Target, large ribosomal subunit protein uL10 from Alphaproteobacteria: MDRTDKINFIESLKFNLDSAGLLVVTKPNGLTVAEVTDLRCKMRAENVSFKVVKNSLAKIALKDTSFSGVIEDLKGPVAFAFSADPVAAARIAVEYAKKNEKLEIISGSMPDKVMSKDQVIALSQLPSLDELRAKIMAVITTPAQQVASIVGTPARQLAQVISAYSKKS

Starting nanobody: EVQLVESGGGLVQPGGSLRLSCTASGMILLTLLEGWYRQAPGNQRELAATIDLFSRKIYADSVKGRFTISRDKNTVYLQMNSLKPEDTAVYYCHLFLVNYGGEEPQYWGQGTQVTVSS

Predicted starting complex, target first:
Amino acid sequence: MDRTDKINFIESLKFNLDSAGLLVVTKPNGLTVAEVTDLRCKMRAENVSFKVVKNSLAKIALKDTSFSGVIEDLKGPVAFAFSADPVAAARIAVEYAKKNEKLEIISGSMPDKVMSKDQVIALSQLPSLDELRAKIMAVITTPAQQVASIVGTPARQLAQVISAYSKKS
Amino acid sequence: EVQLVESGGGLVQPGGSLRLSCTASGMILLTLLEGWYRQAPGNQRELAATIDLFSRKIYADSVKGRFTISRDKNTVYLQMNSLKPEDTAVYYCHLFLVNYGGEEPQYWGQGTQVTVSS
């Protein structure tokens, strides 16, 4: 990699991360060219970028971004999966890692929020961003009197109370 | 089991400021929604402010521009500026966690009293 290629890599990565809602740090332990091509295709279908990075260059690029918290996780060969959609990169990366042990999930980050491997996996199990926003609004619009009366109530009972009240209004 | 502890309430003069804190204990993996509700005497509990998993903030119209919600690790803050007598209420911290194993865990704090009076 010559000097111009290093500069272009750093600037391209910084530019792409400026609009990212999630960055996932992975280890691609011996993926074949066919496997990397397949993974990139699957990710592109969901508007997720997959980029194998050189740690020295990635650290320089990350330093000036809201994802700088993952710098400590850049040990050995790593690749980034990132997307504007804060769930898509996690979903695709985790699903692929379940099917192919050569891809390992290390950690991730939302802007200014570092996430552990387990948090990335939990994020991957969430529905789409639009469905999450709808769920959040449903919780927010639930009349607080029903919510207040369920302190100590099991979660299943809480959901039933919220649903019943919403239908009455 | 998650427990929430609010602090930072108290008595303050109109125009004053308070900062509420809510610290969660227990094992928390992802929080979908974190927020503050309030209940004045004789009224129903109402939303004051929320912040979601993606850092998107929503405020009640009555507090916009005066209250700021923020979070750091397992603590959620509500900065309340330019306080008015109508802000007098018990303030409750609320967490709505990501569902694991078929449970829908919501958690509420015990409440902290905020009184705005001359």

Residues are numbered sequentially along each chain, not by an antibody scheme. All structures here were modelled, so every effect on binding is a prediction rather than a measurement.

The site was largely helical. Binder L29 and L30 in CDR1 lay against the target's D118 to L123 stretch, while L32, L33 and F96 covered its K135 to I140 stretch. In CDR2, F54 sat among target P86, V87, M110, L129 and L132, and R56 lay near target R133.

## Mutant 1: E103D, E104S

With E103D and E104S in CDR3, predicted affinity fell. Position 103 made no stable contact as either acid, and S104 gave up the glutamate's faint contact with target K135 and L158. The binder also shifted. Losing a negative charge near the lysine may have mattered, but such weak contacts explained little.

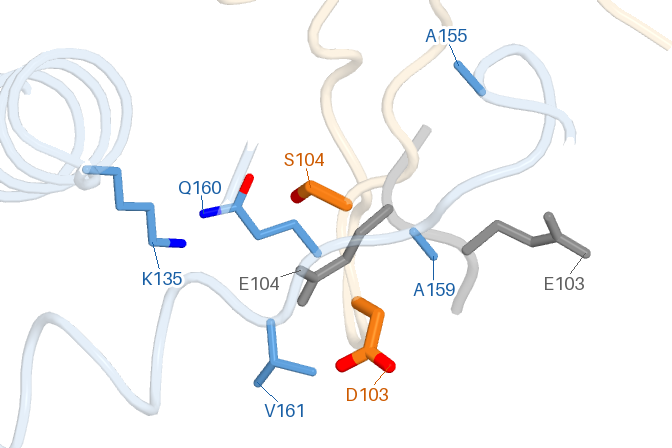
E103D and E104S with target K135, A155, A159, Q160 and V161; old side chains are gray, new ones orange and target residues blue. Throughout, dashed lines are the polar contacts of just the one model drawn; the text follows the consensus of the predictions, so the two can differ.

## Mutant 2: L29G, F54R

L29G with F54R scored below the current lead, still the starting design. Glycine lost the leucine's packing on target D118, Q119 and A122 and its backbone hydrogen bond to Q119. In a different pose, R54 formed a salt bridge with target D85 and lay against V87 and L126. The new ion pair apparently could not make up for removing two hydrophobic side chains.

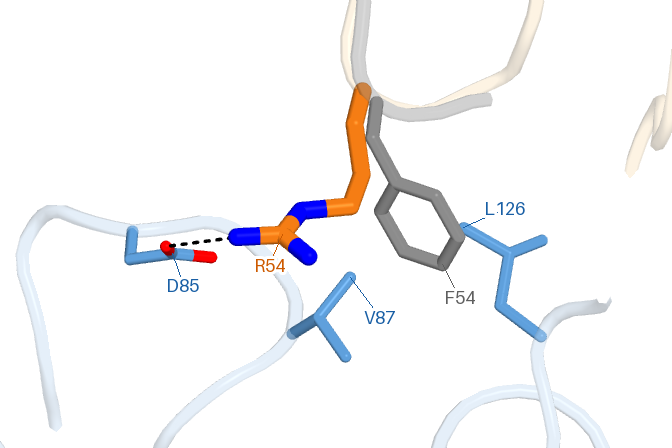
F54R with target D85, V87 and L126, the old binder laid onto the new pose.

## Mutant 3: L33I, D52F, G102Y

Computed binding went down for L33I, D52F and G102Y. Binder L33 had rested on target I136, V139 and I140, and D52 on I136; neither replacement held a lasting contact. Y102 only grazed target A122 and Q125. The binder slid toward target K113, L123 and L126, and leaving the hydrophobic patch around I136 was a plausible cost.

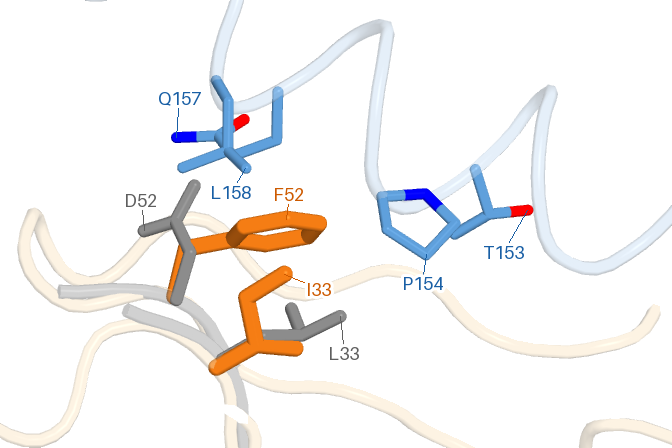
L33I and D52F with target T153, P154, Q157 and L158, the old binder laid onto the new pose.

## Mutant 4: Y100S, G102K

The CDR3 changes Y100S and G102K left predicted affinity about level, and neither was kept. Serine traded the tyrosine's packing on target A122 for a glancing contact with Q125, while K102, like the glycine, found no regular partner. The ring at 100 seemed dispensable.

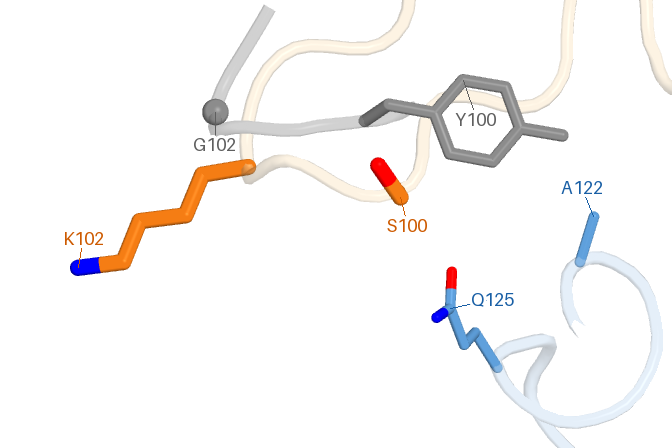
Y100S and G102K with target A122 and Q125.

## Mutant 5: L29I, L30V, F54V

Predicted affinity fell when L29I, L30V and F54V were combined. I29 kept the backbone hydrogen bond to target Q119 and the packing on A122, but V30 moved from target A122 and L123 to M110. V54 reached only P86 of the phenylalanine's cluster. New contacts elsewhere, including a hydrogen bond from binder T31 to target K113, did not appear to offset the shorter side chains.

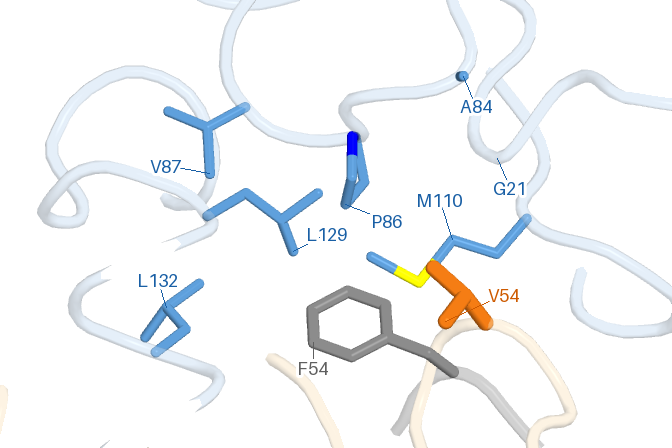
F54V with target P86, V87, M110, L129 and L132.

## Mutant 6: L30S, T50M, D52E

L30S, T50M and D52E scored far below the current lead. The small, polar S30 only brushed target A122, L123 and L126, and neighbouring binder L29 lost its hold on target Q119. M50 dropped the threonine's faint contact with target I140, while E52 still lay on I136. The loosening of CDR1 was the likeliest cause, though it was not isolated.

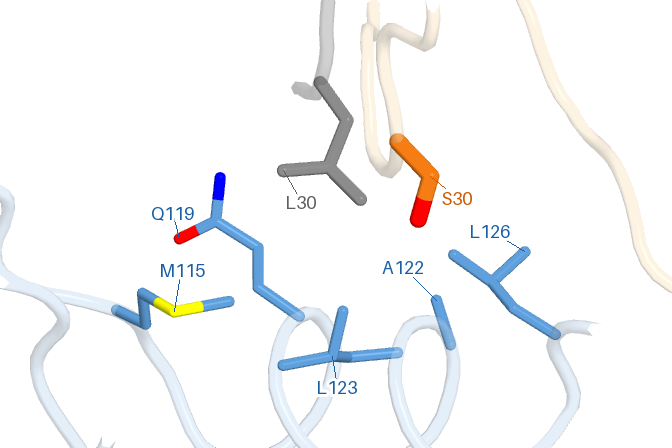
L30S with target M115, Q119, A122, L123 and L126.

## Mutant 7: F54L, E104V

Computed binding went down sharply with F54L and E104V. The binder took a different pose, in which L54 retained only target P86 and V104 lightly touched L126 and L132 instead of K135 and L158. Leucine, like valine before it, failed to span the cluster, suggesting that hydrophobicity without the broad ring was not enough. The lost acid at 104 may also have contributed.

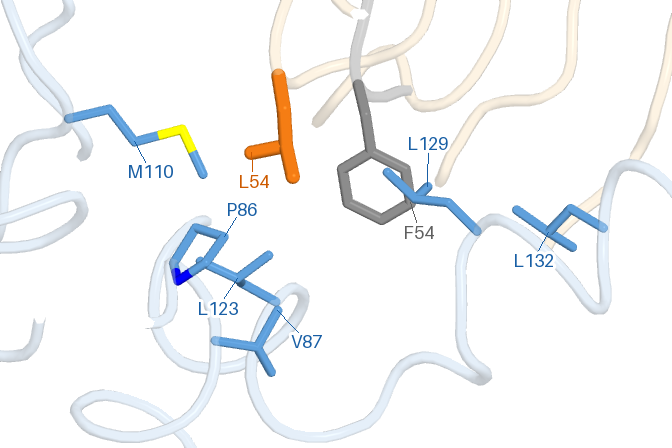
F54L with target P86, V87, M110, L123, L129 and L132.

## Mutant 8: F96L, Y100N

F96L with Y100N scored level with the current lead and was not carried forward. L96 stayed on target V139 but no longer reached K135. N100 left target A122 and skimmed Q125, while binder L30 gained packing on Q119. Neither CDR3 ring looked essential in this setting.

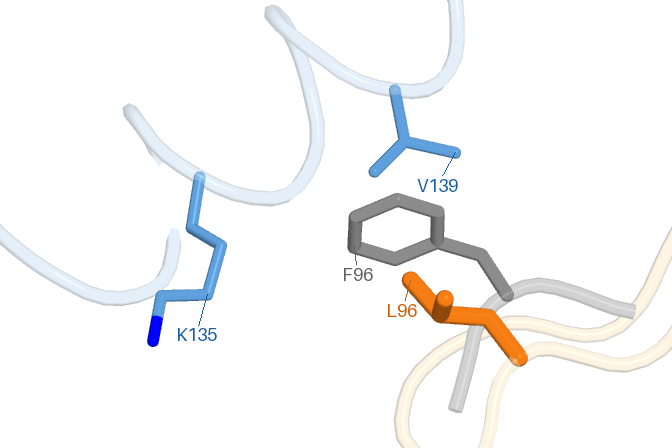
F96L with target K135 and V139.

## Mutant 9: T31I, R56E, F96Y

Predicted affinity rose with T31I, R56E and F96Y, and this mutant became the current lead. Binder R56 had placed a positive charge beside target R133; E56 formed a salt bridge with it instead. Y96 kept the phenylalanine's packing on target K135 and V139, position 31 had no settled contact before or after, and binder Y100 gained packing on target Q125. Relief of charge repulsion was the most natural explanation, although the changes were not separated.

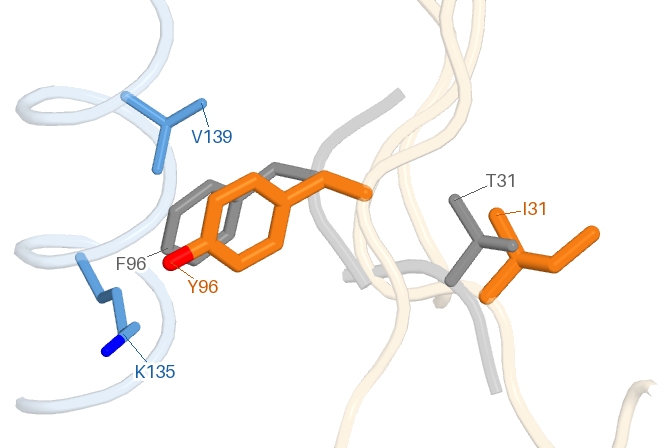
F96Y and T31I with target K135 and V139.

## Mutant 10: L30T, Y100Q

For L30T and Y100Q, predicted affinity fell steeply. Threonine kept just a trace of contact with target A122 where leucine had covered A122 and L123, and Q100 lost the tyrosine's contact with Q125. Binder F54 also slipped off target M110. Since polar residues at 100 had been tolerated earlier, position 30 was the stronger suspect.

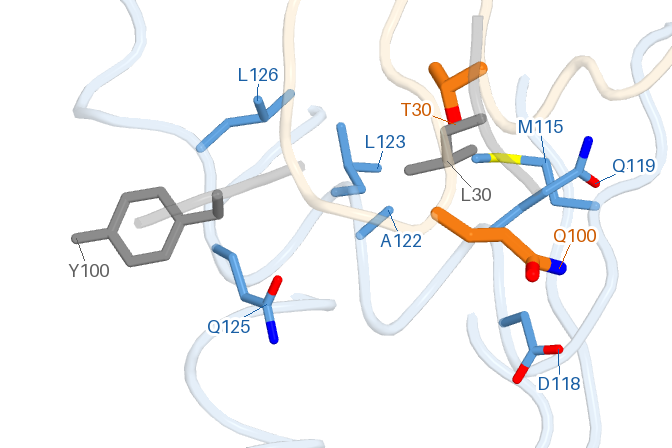
L30T and Y100Q with target M115, D118, Q119, A122, L123, Q125 and L126.

## Mutant 11: L30I, L32Y, Y96K

L30I, L32Y and Y96K scored far below the current lead. The mutant could not be placed reliably on the target, so its contacts were unknown. The old residues had covered target A122, L123, K135, I136 and V139. A lysine at 96 might have been repelled by target K135, and the altered CDR1 shapes might have fitted poorly, but both ideas were conjecture.

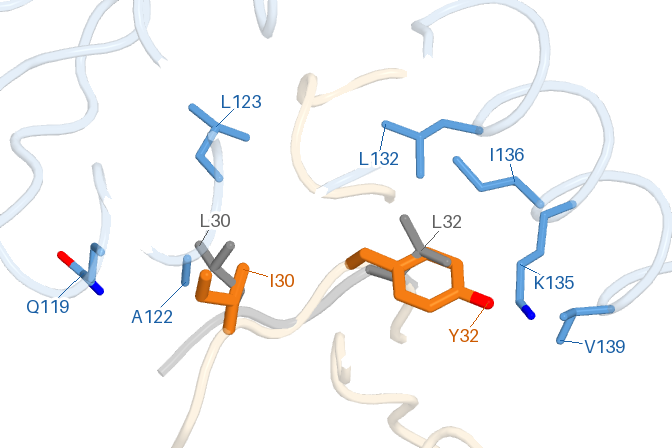
L30I and L32Y, laid onto the earlier design's pose, with target Q119, A122, L123, L132, K135, I136 and V139.

## Mutant 12: L33V, G102R

Computed binding went up with L33V and G102R, which joined the current lead. Position 33 moved from target V139 and I140 to I136 and I140, and R102 hydrogen-bonded to target Q125, where glycine had offered nothing. As the pose shifted, binder L47 and T50 closed onto target I140, and Y37 hydrogen-bonded to its backbone. These gains apparently outweighed the packing that binder L30, L32 and V98 lost on target A122, I136 and L126, respectively.

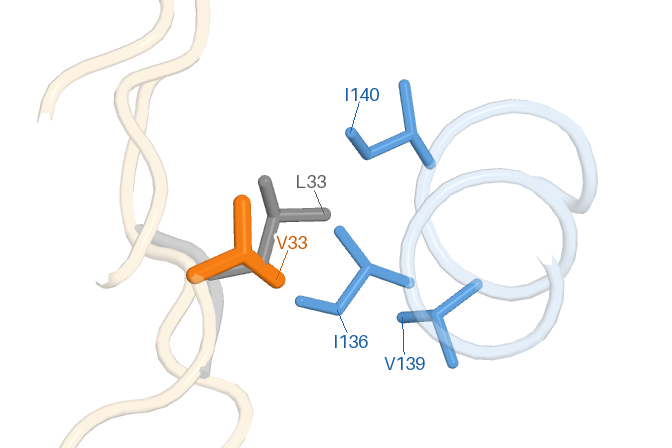
L33V with target I136, V139 and I140, the old binder laid onto the new pose.

## Mutant 13: V33L, E56V

V33L and E56V left computed binding essentially unchanged, so the current lead stayed. L33 added target V139 to I136 and I140, while binder T50 lost I140. V56 gave up the salt bridge with target R133. Unless the changes offset each other, avoiding a positive charge at 56 may have mattered more than forming the ion pair.

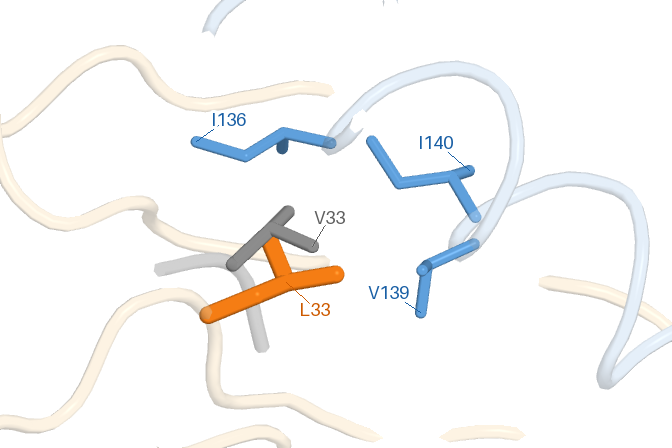
V33L with target I136, V139 and I140.

## Mutant 14: L32F, E56R, Y100K

Predicted affinity fell a long way with L32F, E56R and Y100K. F32 packed on target L132 and I136, more contact than the leucine had made, and position 100 swapped a faint touch on target D118 for one on Q125. R56 replaced the salt bridge with a like charge beside target R133. Binder V33 lost target I140, I58 lost M137, and R102 lost its hydrogen bond to Q125. Repulsion could have contributed, as could displacement by the larger ring at 32.

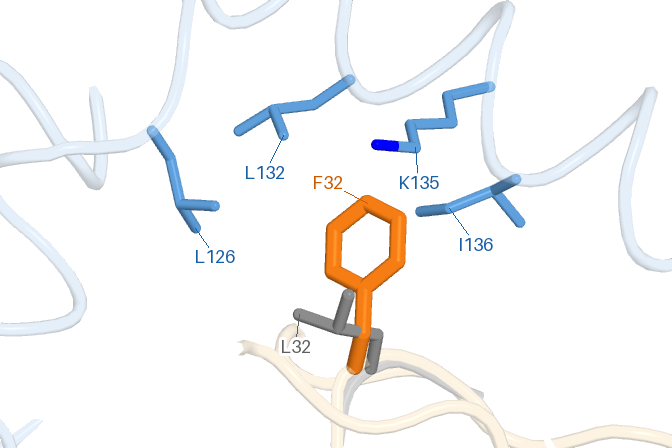
L32F with target L126, L132, K135 and I136.

## Mutant 15: V33L, S55D

V33L paired with S55D scored about even with the current lead and was set aside. Leucine again covered target I136, V139 and I140. Position 55 in CDR2 had no persistent contact as serine or aspartate, so the added charge seemed to have nothing to act on.

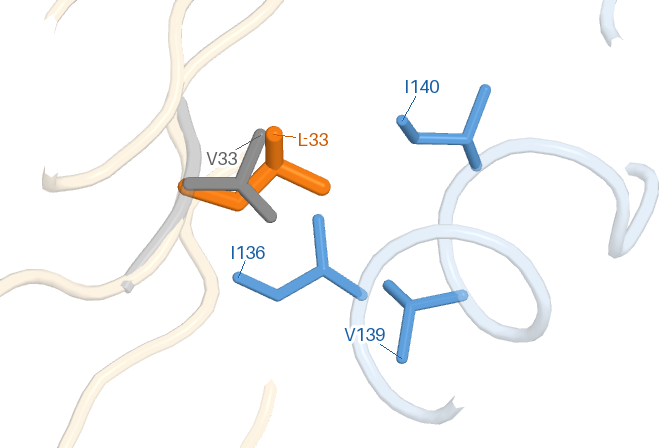
V33L with target I136, V139 and I140, the old binder laid onto the new pose.

## Mutant 16: V33L, L53I

Predicted affinity held steady with V33L and L53I, and neither was adopted. L33 once more added target V139, I53 lay on target M110 as leucine had, and binder L30 regained target A122. The repeated ties suggested that valine and leucine served equally at 33, and that mutant 12's gain owed more to R102.

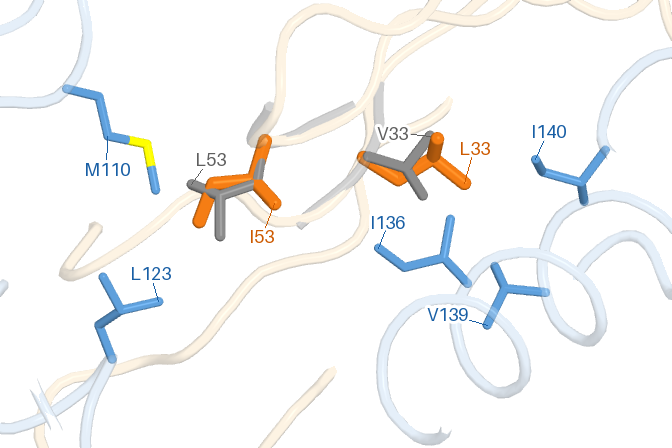
V33L and L53I with target M110, L123, I136, V139 and I140, the old binder laid onto the new pose.

## Mutant 17: V33G, Y96F

With V33G and Y96F, computed binding went down heavily. Glycine lost the valine's packing on target I136 and I140, and binder R102 lost its hydrogen bond to target Q125. F96 kept target V139 and added I136. Phenylalanine had occupied 96 in the starting design, so the missing side chain at 33 was the more probable cause.

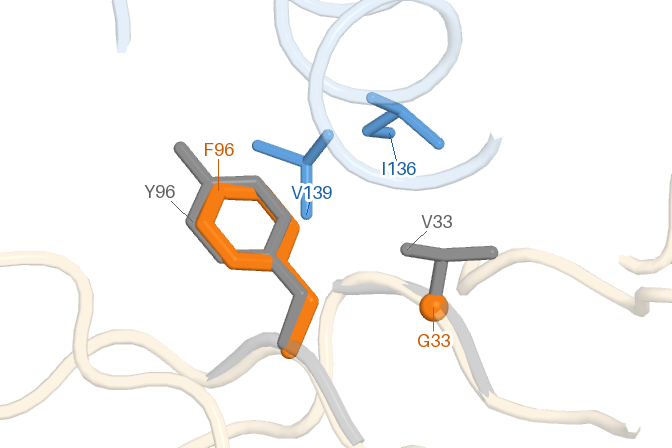
Y96F and V33G with target I136 and V139, the old binder laid onto the new pose.

## What the target wants

The best design was mutant 12, carrying T31I, L33V, R56E, F96Y and G102R. It scored far above the start, and its interface was modelled with confidence.

Final sequence: EVQLVESGGGLVQPGGSLRLSCTASGMILLILVEGWYRQAPGNQRELAATIDLFSEKIYADSVKGRFTISRDKNTVYLQMNSLKPEDTAVYYCHLYLVNYGREEPQYWGQGTQVTVSS

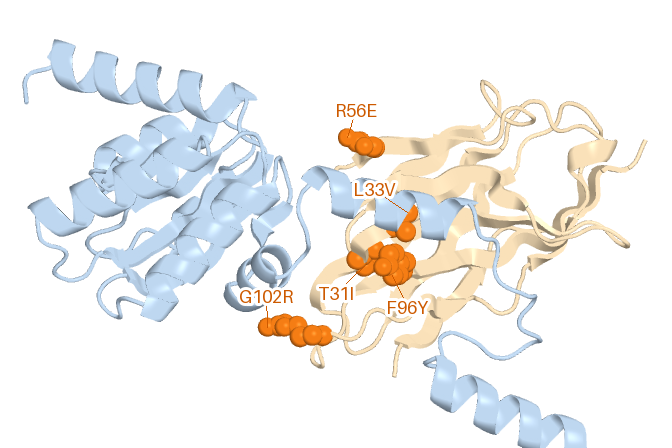
The whole final complex, with the target pale blue, the binder pale orange and side chains that differ from the start as orange spheres.

The predictions favored hydrophobic cover in three places. Binder F54 spanned target P86, M110, L129 and L132, with leucine or isoleucine at 53 on M110. Valine or leucine at binder 33 covered target I136 and I140, supported by L47, T50 and D52, with a hydrophobic residue at 96 on target V139. Binder L29 held target D118, Q119 and A122. Leucine was also preferred at 30, although its packing was less evident in the final pose.

Around these patches, the predictions favored matched polar partners: binder R102 with target Q125, E104 with K135, Y37 with the backbone of I140, and an acidic or neutral residue at 56 beside R133. Positions 55 and 100 appeared more tolerant.

The changes to avoid, all inferred from combined mutants, were replacing F54, L30 or E104, using glycine at 29 or 33, putting isoleucine at 33 together with phenylalanine at 52, adding an aromatic ring at 32, and placing a positive charge at 56 or 96, next to the target's own R133 and K135.